Q: The target is a HicA family toxin of a type II toxin-antitoxin system, from Anaerolinea sp.: MGRLTGFSGREVRRVAVETGWEHLRTTGDHFHYGKVGNPLNLSIPDHRSIAPGTLRQIIKTMGLTPDEFLRLAKK

The starting antibody Fv, numbered sequentially along each chain, is: VH: QVQLKQSGPGLVQPGGSLSITCTVSGFSLTSYDMHWVRQSPGKGLEWLGVIWIGGSTLYNTPFTSRLSINKDNSKSQVFFKMNSLQSNDTAIYYCARAGPYYSTYIAYWGQGTLVTVSA VL: DIQMTQSPVILSVSPGERVSFSCRASQSVDFVLHWYQQRTNGSPRLLIKYASILMSGIPSRFSGSGSGTDFTLSINSVESEDIADYYCQQTYSSRSTFGAGTKLELK

The predicted pose of the binder on its target:
Amino acid sequence: MGRLTGFSGREVRRVAVETGWEHLRTTGDHFHYGKVGNPLNLSIPDHRSIAPGTLRQIIKTMGLTPDEFLRLAKK
Amino acid sequence: QVQLKQSGPGLVQPGGSLSITCTVSGFSLTSYDMHWVRQSPGKGLEWLGVIWIGGSTLYNTPFTSRLSINKDNSKSQVFFKMNSLQSNDTAIYYCARAGPYYSTYIAYWGQGTLVTVSA
Amino acid sequence: DIQMTQSPVILSVSPGERVSFSCRASQSVDFVLHWYQQRTNGSPRLLIKYASILMSGIPSRFSGSGSGTDFTLSINSVESEDIADYYCQQTYSSRSTFGAGTKLELK
């Protein structure tokens, strides 16, 4: 729904590192992360606003529910 | 328990070579990248290079012509060699293990090897 | 290369005081910035990764903040065991760099 609007790439990257993802490299406008025990890598764009569909996929790859992500992102 | 043990101190004459062996335990060199960092009174901590899990290397630009890092996974040893030392290369040299998986910060440090280059 | 500038060179404080360490990058490193403590005759120890994530076993009086180019390490109530040199490191670039360090001493 509309609850996943208005998040910047930096806010999403902060949640990633706080939940155990490790920075691998940054290429162009994308930050790449990996996590022990997860076969997938994250690719998070360096955008001021992440499209909600893209954010939904990133949250899923992190192993979070939207509610868990929203709680972690609010601090 | 993770341990990084470095071979002992060295006295090197100007123009000479430095070799340090870092023997690791509590983890596999096939699972973690290994870094080398030195520390001098004038410059503090200075990153020298990395040997990645697969064995390829990247050296800090000033050292590319005189630094060689190798490893033997089966012996749990990392080898550091630097040539053409001068007095400003006097420092404590550390081997260092990266964080888990692909991370590049340094989670564990060896005890350091003091290397003195005589004037 | 990305230059890391730490200030001040020396911090002199009394026990129980709050202290802050500054680290500034010559270009953005996002928050891919780490803090290390080194006591006399010891090897460095990782305190904080990614600007603000406290490592396991590090006392909660330590904290970190910042992103982009300006970063701060803080100790909210200095103890005698905190006497050490403190270094920041960026790993945003594959050629990582350290700051020159800040020495913490007690008055």

Where does it sit?

A: On a target helix bearing Arg10, Arg13, Arg14, Val17 and Glu18, strands bearing Glu22, His23, Leu24, Thr26, Phe31 and Gly34, and a loop with Lys35 and Val36. All structures and binding outcomes here are computed estimates, untested by experiment.

Q: The first round tries heavy-chain Tyr102→Glu, in CDR-H3, where the tyrosine rests on target Leu24. Where does its predicted binding stand against the parent sequence, the best design so far?

A: Behind it, with no reliable placement. In this background, the loop may depend on that nonpolar contact.

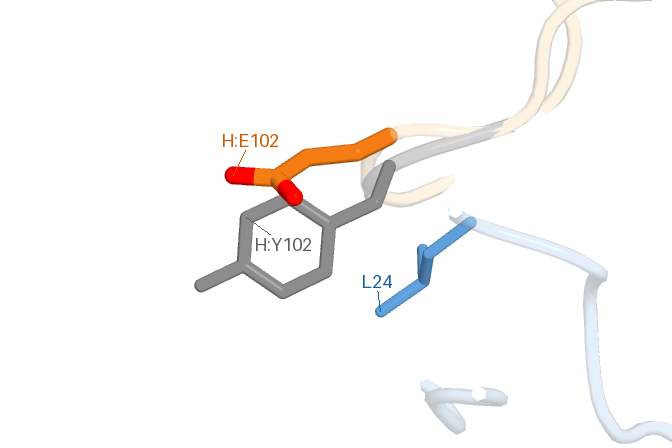
Heavy-chain Tyr102→Glu near target Leu24, with the old side chain gray, the new one orange and target residues blue. In every panel, a dashed line is a polar contact in that particular model; the text goes by what most predictions agree on, which may be fewer bonds.

Q: Is heavy-chain Tyr102→Pro, at that same Leu24 contact, a predicted downgrade when paired with light-chain Ala51→Asp, where alanine has no steady contact?

A: Yes, and the pose is uncertain. Proline may constrain the loop, but either replacement could be responsible.

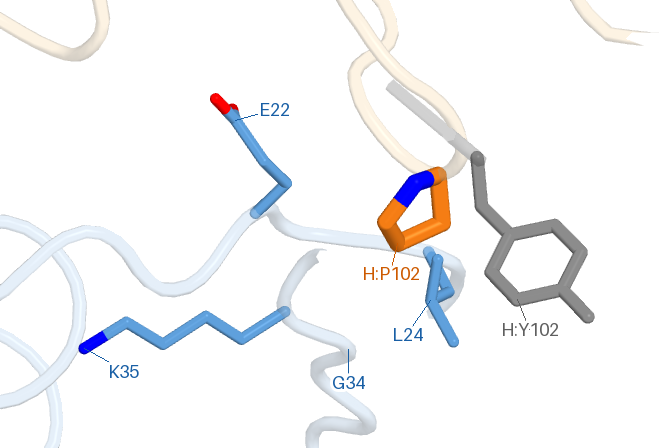
Heavy-chain Tyr102→Pro, overlaid on the earlier pose, with target Glu22, Leu24, Gly34 and Lys35.

Q: Heavy-chain Tyr101 lies against target Gly34, Lys35 and Val36. Does Tyr101→Asp weaken or strengthen the modelled grip?

A: Weakens it, leaving no dependable pose. A short acid probably cannot cover this loop as a ring does, despite the nearby lysine.

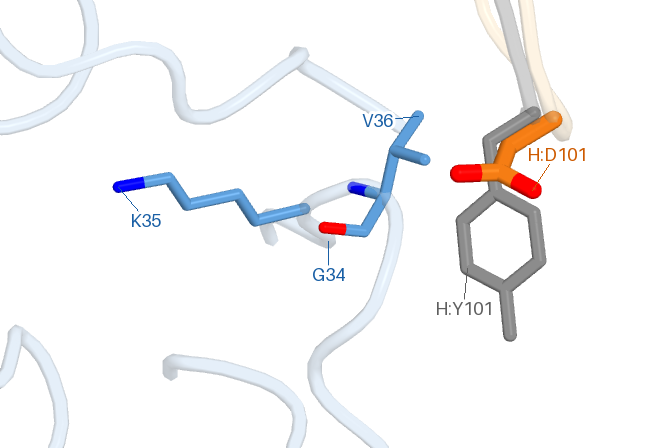
Heavy-chain Tyr101→Asp with target Gly34, Lys35 and Val36.

Q: Heavy-chain Ser103 touches target Glu22, and light-chain Ser28 grazes target Arg10. Where do Ser103→Asp and Ser28→Tyr together rank?

A: Behind the parent sequence in predicted binding, with unresolved contacts. Aspartate may repel Glu22, though the tyrosine could also contribute.

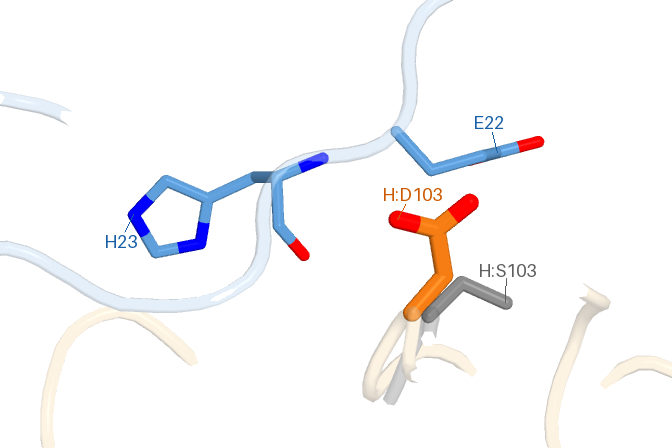
Heavy-chain Ser103→Asp, overlaid on the earlier pose, with target Glu22 and His23.

Q: Heavy-chain Pro100 only brushes target Glu22 and Val36. Should Pro100→Tyr count as a downgrade?

A: No, a predicted upgrade, and it becomes the parent sequence. The tyrosine lies against target Glu22, Leu24, Gly34, Lys35 and Val36 and hydrogen-bonds to the Lys35 backbone. Filling that space apparently outweighs losing heavy-chain Tyr101's contact with Val36 and Ser103's with Glu22.

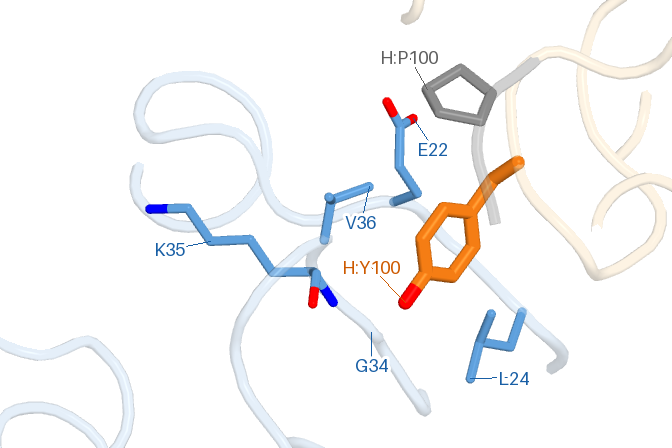
Heavy-chain Pro100→Tyr with target Glu22, Leu24, Gly34, Lys35 and Val36.

Q: In CDR-L2, light-chain Tyr50 contacts target Val17, Glu22 and His23, hydrogen-bonding to Glu22, the His23 backbone and, through its own backbone, Arg14. Light-chain Ile53 meets target Val17 and Glu18. What do Tyr50→Ser and Ile53→Trp do to the grip?

A: They greatly weaken it in the prediction, and no clear pose emerges. Serine is probably too short to span these partners, and tryptophan may crowd the helix.

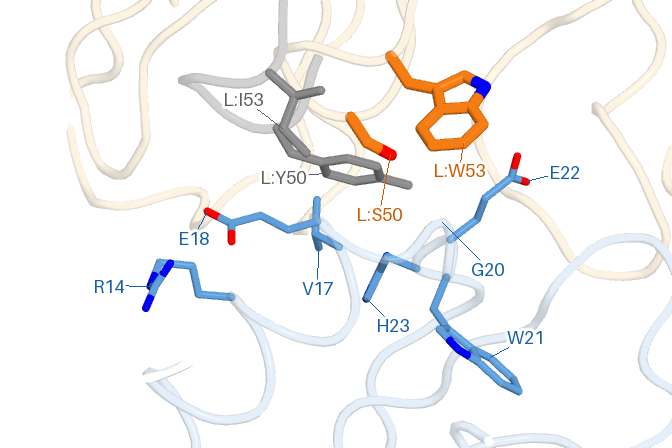
Light-chain Tyr50→Ser and Ile53→Trp with target Arg14, Val17, Glu18, Glu22 and His23.

Q: Next come heavy-chain Tyr100→Leu, at the ring spanning target Glu22 and Val36, and light-chain Tyr92→Asp, at a ring on target Thr26 and Phe31. Where does the pair stand?

A: Behind the parent sequence, as modelled. Leucine keeps only Glu22, while aspartate hydrogen-bonds to Thr26 but leaves Phe31. Lost packing at either position could explain it.

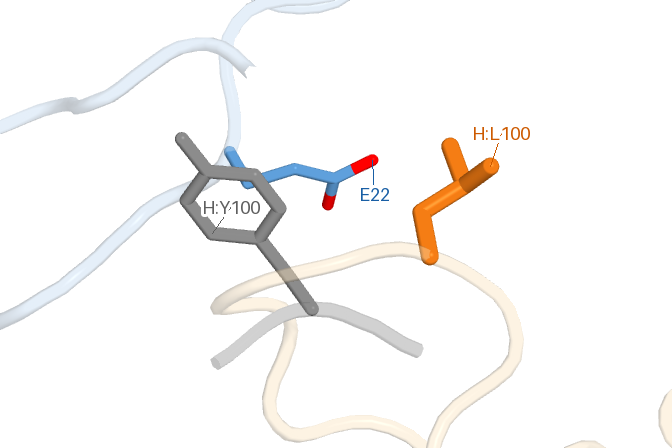
Heavy-chain Tyr100→Leu near target Glu22, with the old binder overlaid on the new pose.

Q: Is heavy-chain Tyr100→Trp, at that same ring, a downgrade alongside heavy-chain Tyr102→Asp, at the contact with target Leu24?

A: Yes, a large predicted one, with no trustworthy placement. Tryptophan is bulkier and lacks the hydroxyl, so it may fit poorly, but the aspartate's share is unknown.

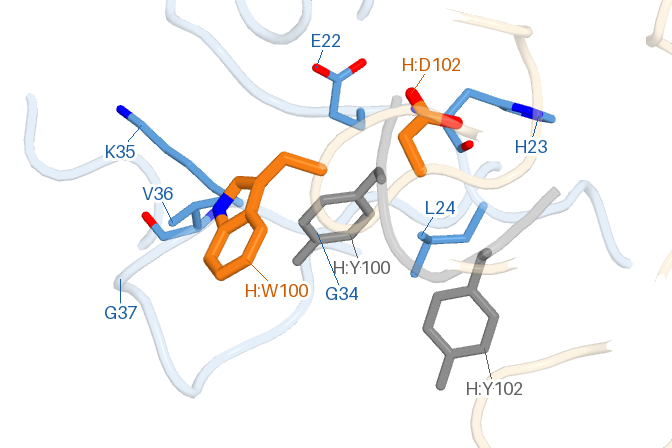
Heavy-chain Tyr100→Trp and Tyr102→Asp, overlaid on the earlier pose, with target Glu22, Leu24, Lys35 and Val36.

Q: Heavy-chain Tyr105 touches and hydrogen-bonds to target Glu22, while light-chain Ser52 hydrogen-bonds to target Arg14. Do Tyr105→Arg and Ser52→Tyr loosen or tighten the hold?

A: They greatly tighten the predicted hold, and both enter the parent sequence. The arginine forms a salt bridge with Glu22, and the new tyrosine rests on target Arg14 and Glu18, hydrogen-bonding to Glu18. Charge pairing and wider helix coverage may both help; this round cannot separate them.

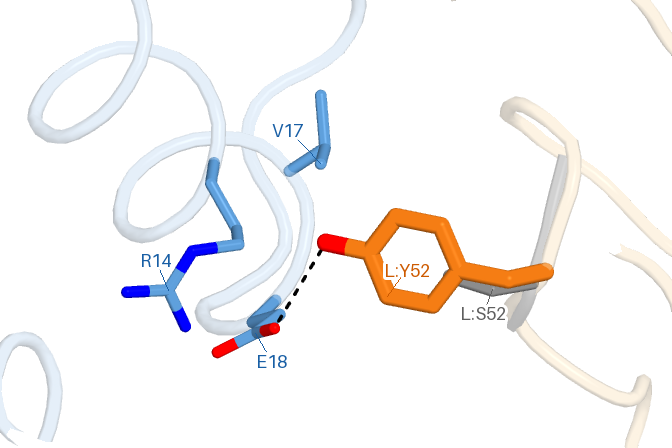
Light-chain Ser52→Tyr with target Arg14, Val17 and Glu18.

Q: Light-chain Asp30 salt-bridges target Arg13 and touches target Phe31; light-chain Tyr50 still contacts Val17, Glu22 and His23. How do Asp30→Glu and Tyr50→Arg compare with the parent sequence?

A: Far behind in predicted binding, with an unsettled pose. Glutamate keeps the charge but adds length, while arginine gives up a flat ring; either could disturb the fit.

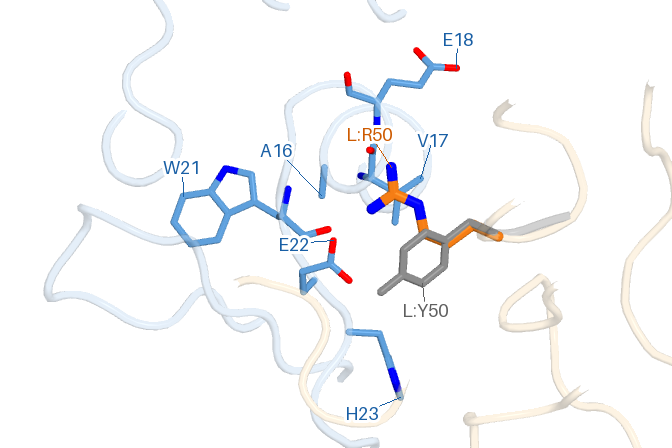
Light-chain Tyr50→Arg, overlaid on the earlier pose, with target Val17, Glu18, Glu22 and His23.

Q: Heavy-chain Tyr102 now just grazes target Leu24. Is Tyr102→Glu a downgrade in this background?

A: No, essentially a lateral move in the prediction, and it is not kept. The glutamate salt-bridges target Arg25. Unlike in the first round, the ring seems dispensable, perhaps because the retained replacements now steady the complex.

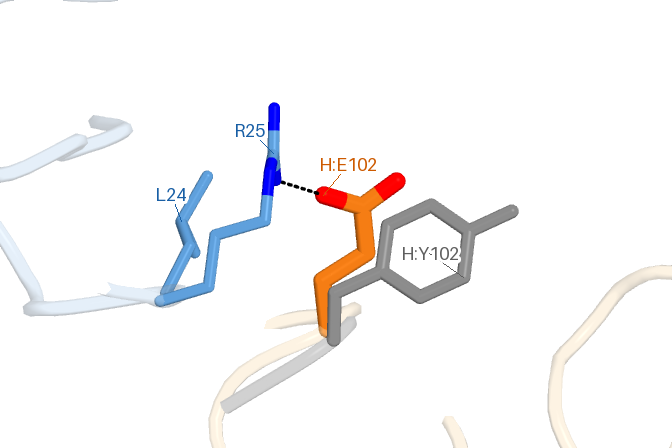
Heavy-chain Tyr102→Glu with target Leu24 and Arg25.

Q: Does light-chain Tyr92→Arg, at the ring on target Thr26 and Phe31, weaken or strengthen the modelled grip?

A: Neither, so the tyrosine stays. Arginine hydrogen-bonds to Thr26 and still reaches Phe31, its long side chain plausibly standing in for the ring. Heavy-chain Trp52 and Tyr102 also gain contact with target Arg25, the latter including a backbone hydrogen bond, without net predicted benefit.

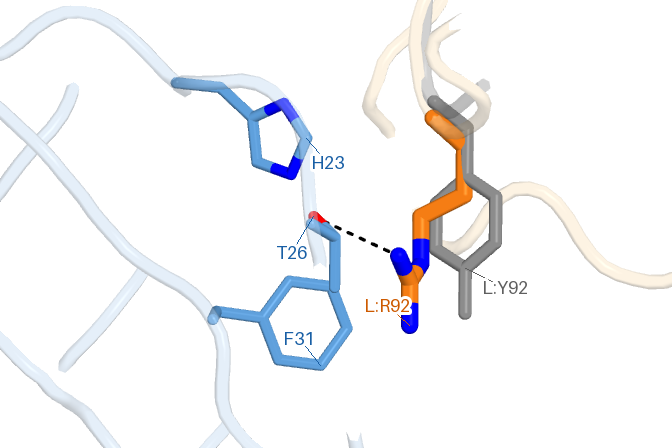
Light-chain Tyr92→Arg with target His23, Thr26 and Phe31.

Q: Heavy-chain Tyr100 and light-chain Tyr50 flank target Glu22, hydrogen-bonding to the Lys35 and His23 backbones respectively. Where do Tyr100→Ala and Tyr50→Trp leave predicted binding?

A: Far behind the parent sequence, without a credible pose. Alanine likely leaves a gap, and tryptophan may not reproduce tyrosine's hydrogen bonds, but their effects are entangled.

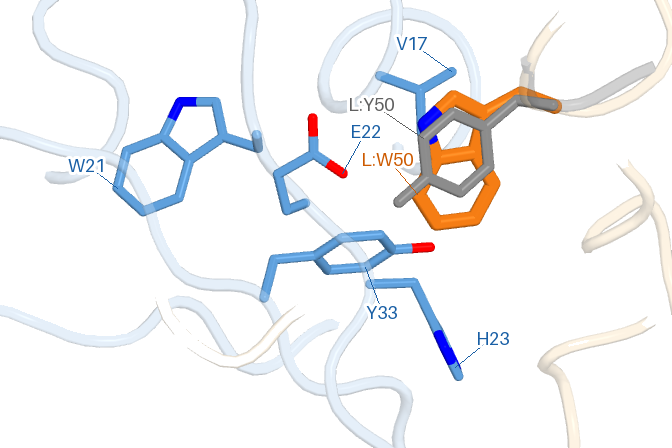
Light-chain Tyr50→Trp, overlaid on the earlier pose, with target Val17, Glu22, His23 and Tyr33.

Q: Light-chain Phe31 presses on target Arg13, Arg14 and Val17, and light-chain Thr91 skims target His23. Are Phe31→Leu and Thr91→Ser together a downgrade?

A: No, a computed upgrade, and both are carried forward. Leucine only brushes Arg14 and Val17, and serine still skims His23, so their own contacts do not explain it. Smaller side chains may let neighbours settle: heavy-chain Ser103 gains a hydrogen bond to the His23 backbone, and light-chain Asp30 now also packs against Arg13.

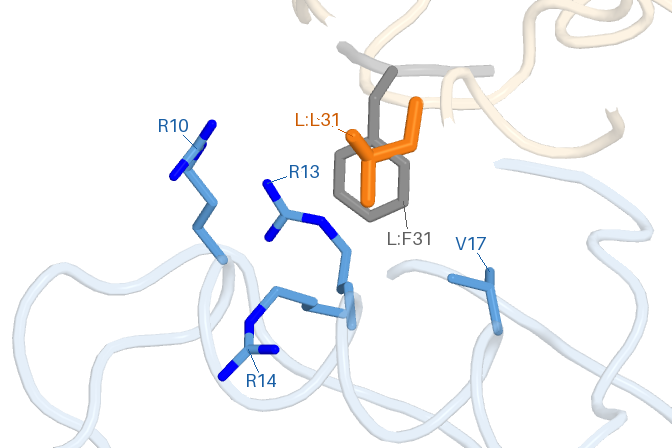
Light-chain Phe31→Leu with target Arg10, Arg13, Arg14 and Val17.

Q: What does light-chain Tyr50→Arg alone do to the grip, at the contact with target Val17, Glu22 and His23?

A: It sharply weakens the predicted grip, and the placement becomes uncertain. This isolates position 50: positive charge near Glu22 apparently cannot replace tyrosine's shape and hydrogen bonding, consistent with the serine and tryptophan variants.

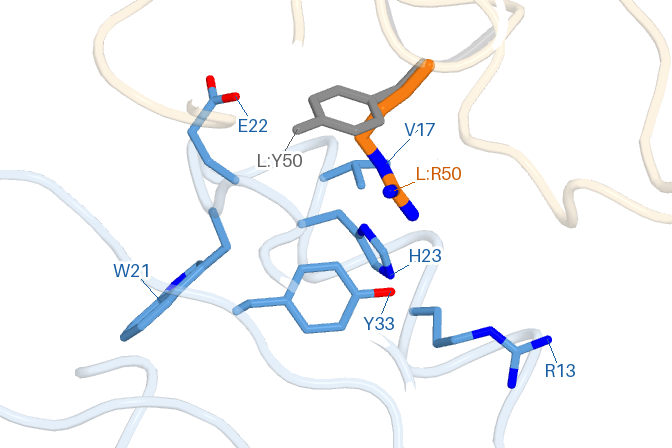
Light-chain Tyr50→Arg, overlaid on the earlier pose, with target Arg13, Val17, Glu22 and His23.

Q: Light-chain Tyr52 covers target Arg14 and Glu18 and hydrogen-bonds to Glu18. Where does Tyr52→Pro stand?

A: Behind the parent sequence in the modelling, so it is dropped. Proline makes no lasting contact. This suggests the tyrosine contributes, although proline could also distort the loop.

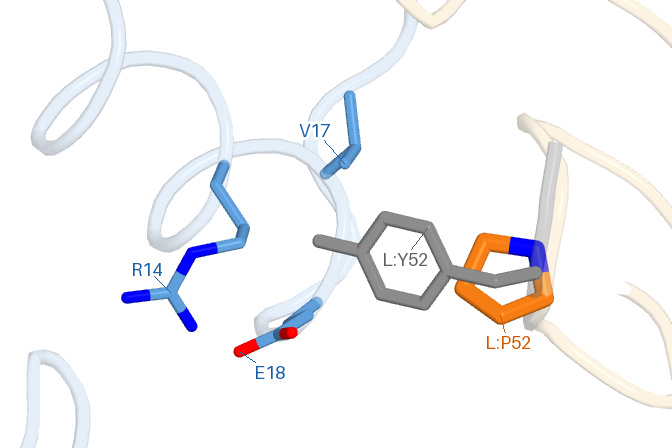
Light-chain Tyr52→Pro with target Arg14, Val17 and Glu18.

Q: Which design is best overall?

A: The one combining heavy-chain Pro100→Tyr and Tyr105→Arg with light-chain Phe31→Leu, Ser52→Tyr and Thr91→Ser. Its interface is confidently modelled, and its predicted binding is far better than the starting design's: VH: QVQLKQSGPGLVQPGGSLSITCTVSGFSLTSYDMHWVRQSPGKGLEWLGVIWIGGSTLYNTPFTSRLSINKDNSKSQVFFKMNSLQSNDTAIYYCARAGYYYSTRIAYWGQGTLVTVSA VL: DIQMTQSPVILSVSPGERVSFSCRASQSVDLVLHWYQQRTNGSPRLLIKYAYILMSGIPSRFSGSGSGTDFTLSINSVESEDIADYYCQQSYSSRSTFGAGTKLELK

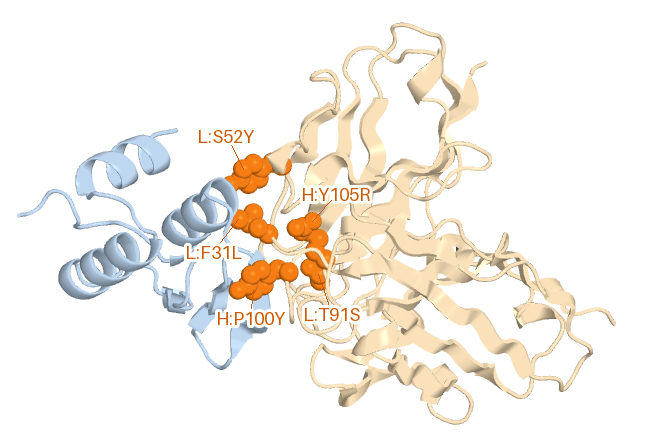
The final complex, target pale blue and binder pale orange, with side chains that differ from the start as orange spheres.

Q: What does this target want from a binder?

A: The predictions favor tyrosines that both pack and hydrogen-bond: light-chain 50 across target Val17, Glu22 and His23, heavy-chain 100 against the strands and Lys35 loop, and light-chain 52 on Arg14 and Glu18. They also favor complementary charges, with heavy-chain Arg105 and light-chain Lys49 at target Glu22, and light-chain Asp30 at target Arg13.

In support, light-chain Val32 and heavy-chain Ser103 meet target His23, light-chain Ile53 covers Val17, and tyrosine or arginine at light-chain 92 reaches Phe31. Smaller residues at light-chain 31 and 91 are favored as a pair.

The predictions argue against replacing light-chain Tyr50, putting proline at light-chain 52 or placing aspartate at heavy-chain 101. Paired replacements also caution against losing heavy-chain Tyr100 or adding an acid at heavy-chain 103. Glutamate at heavy-chain 102 is tolerated only in the improved background, and even there its new salt bridge brings no predicted gain.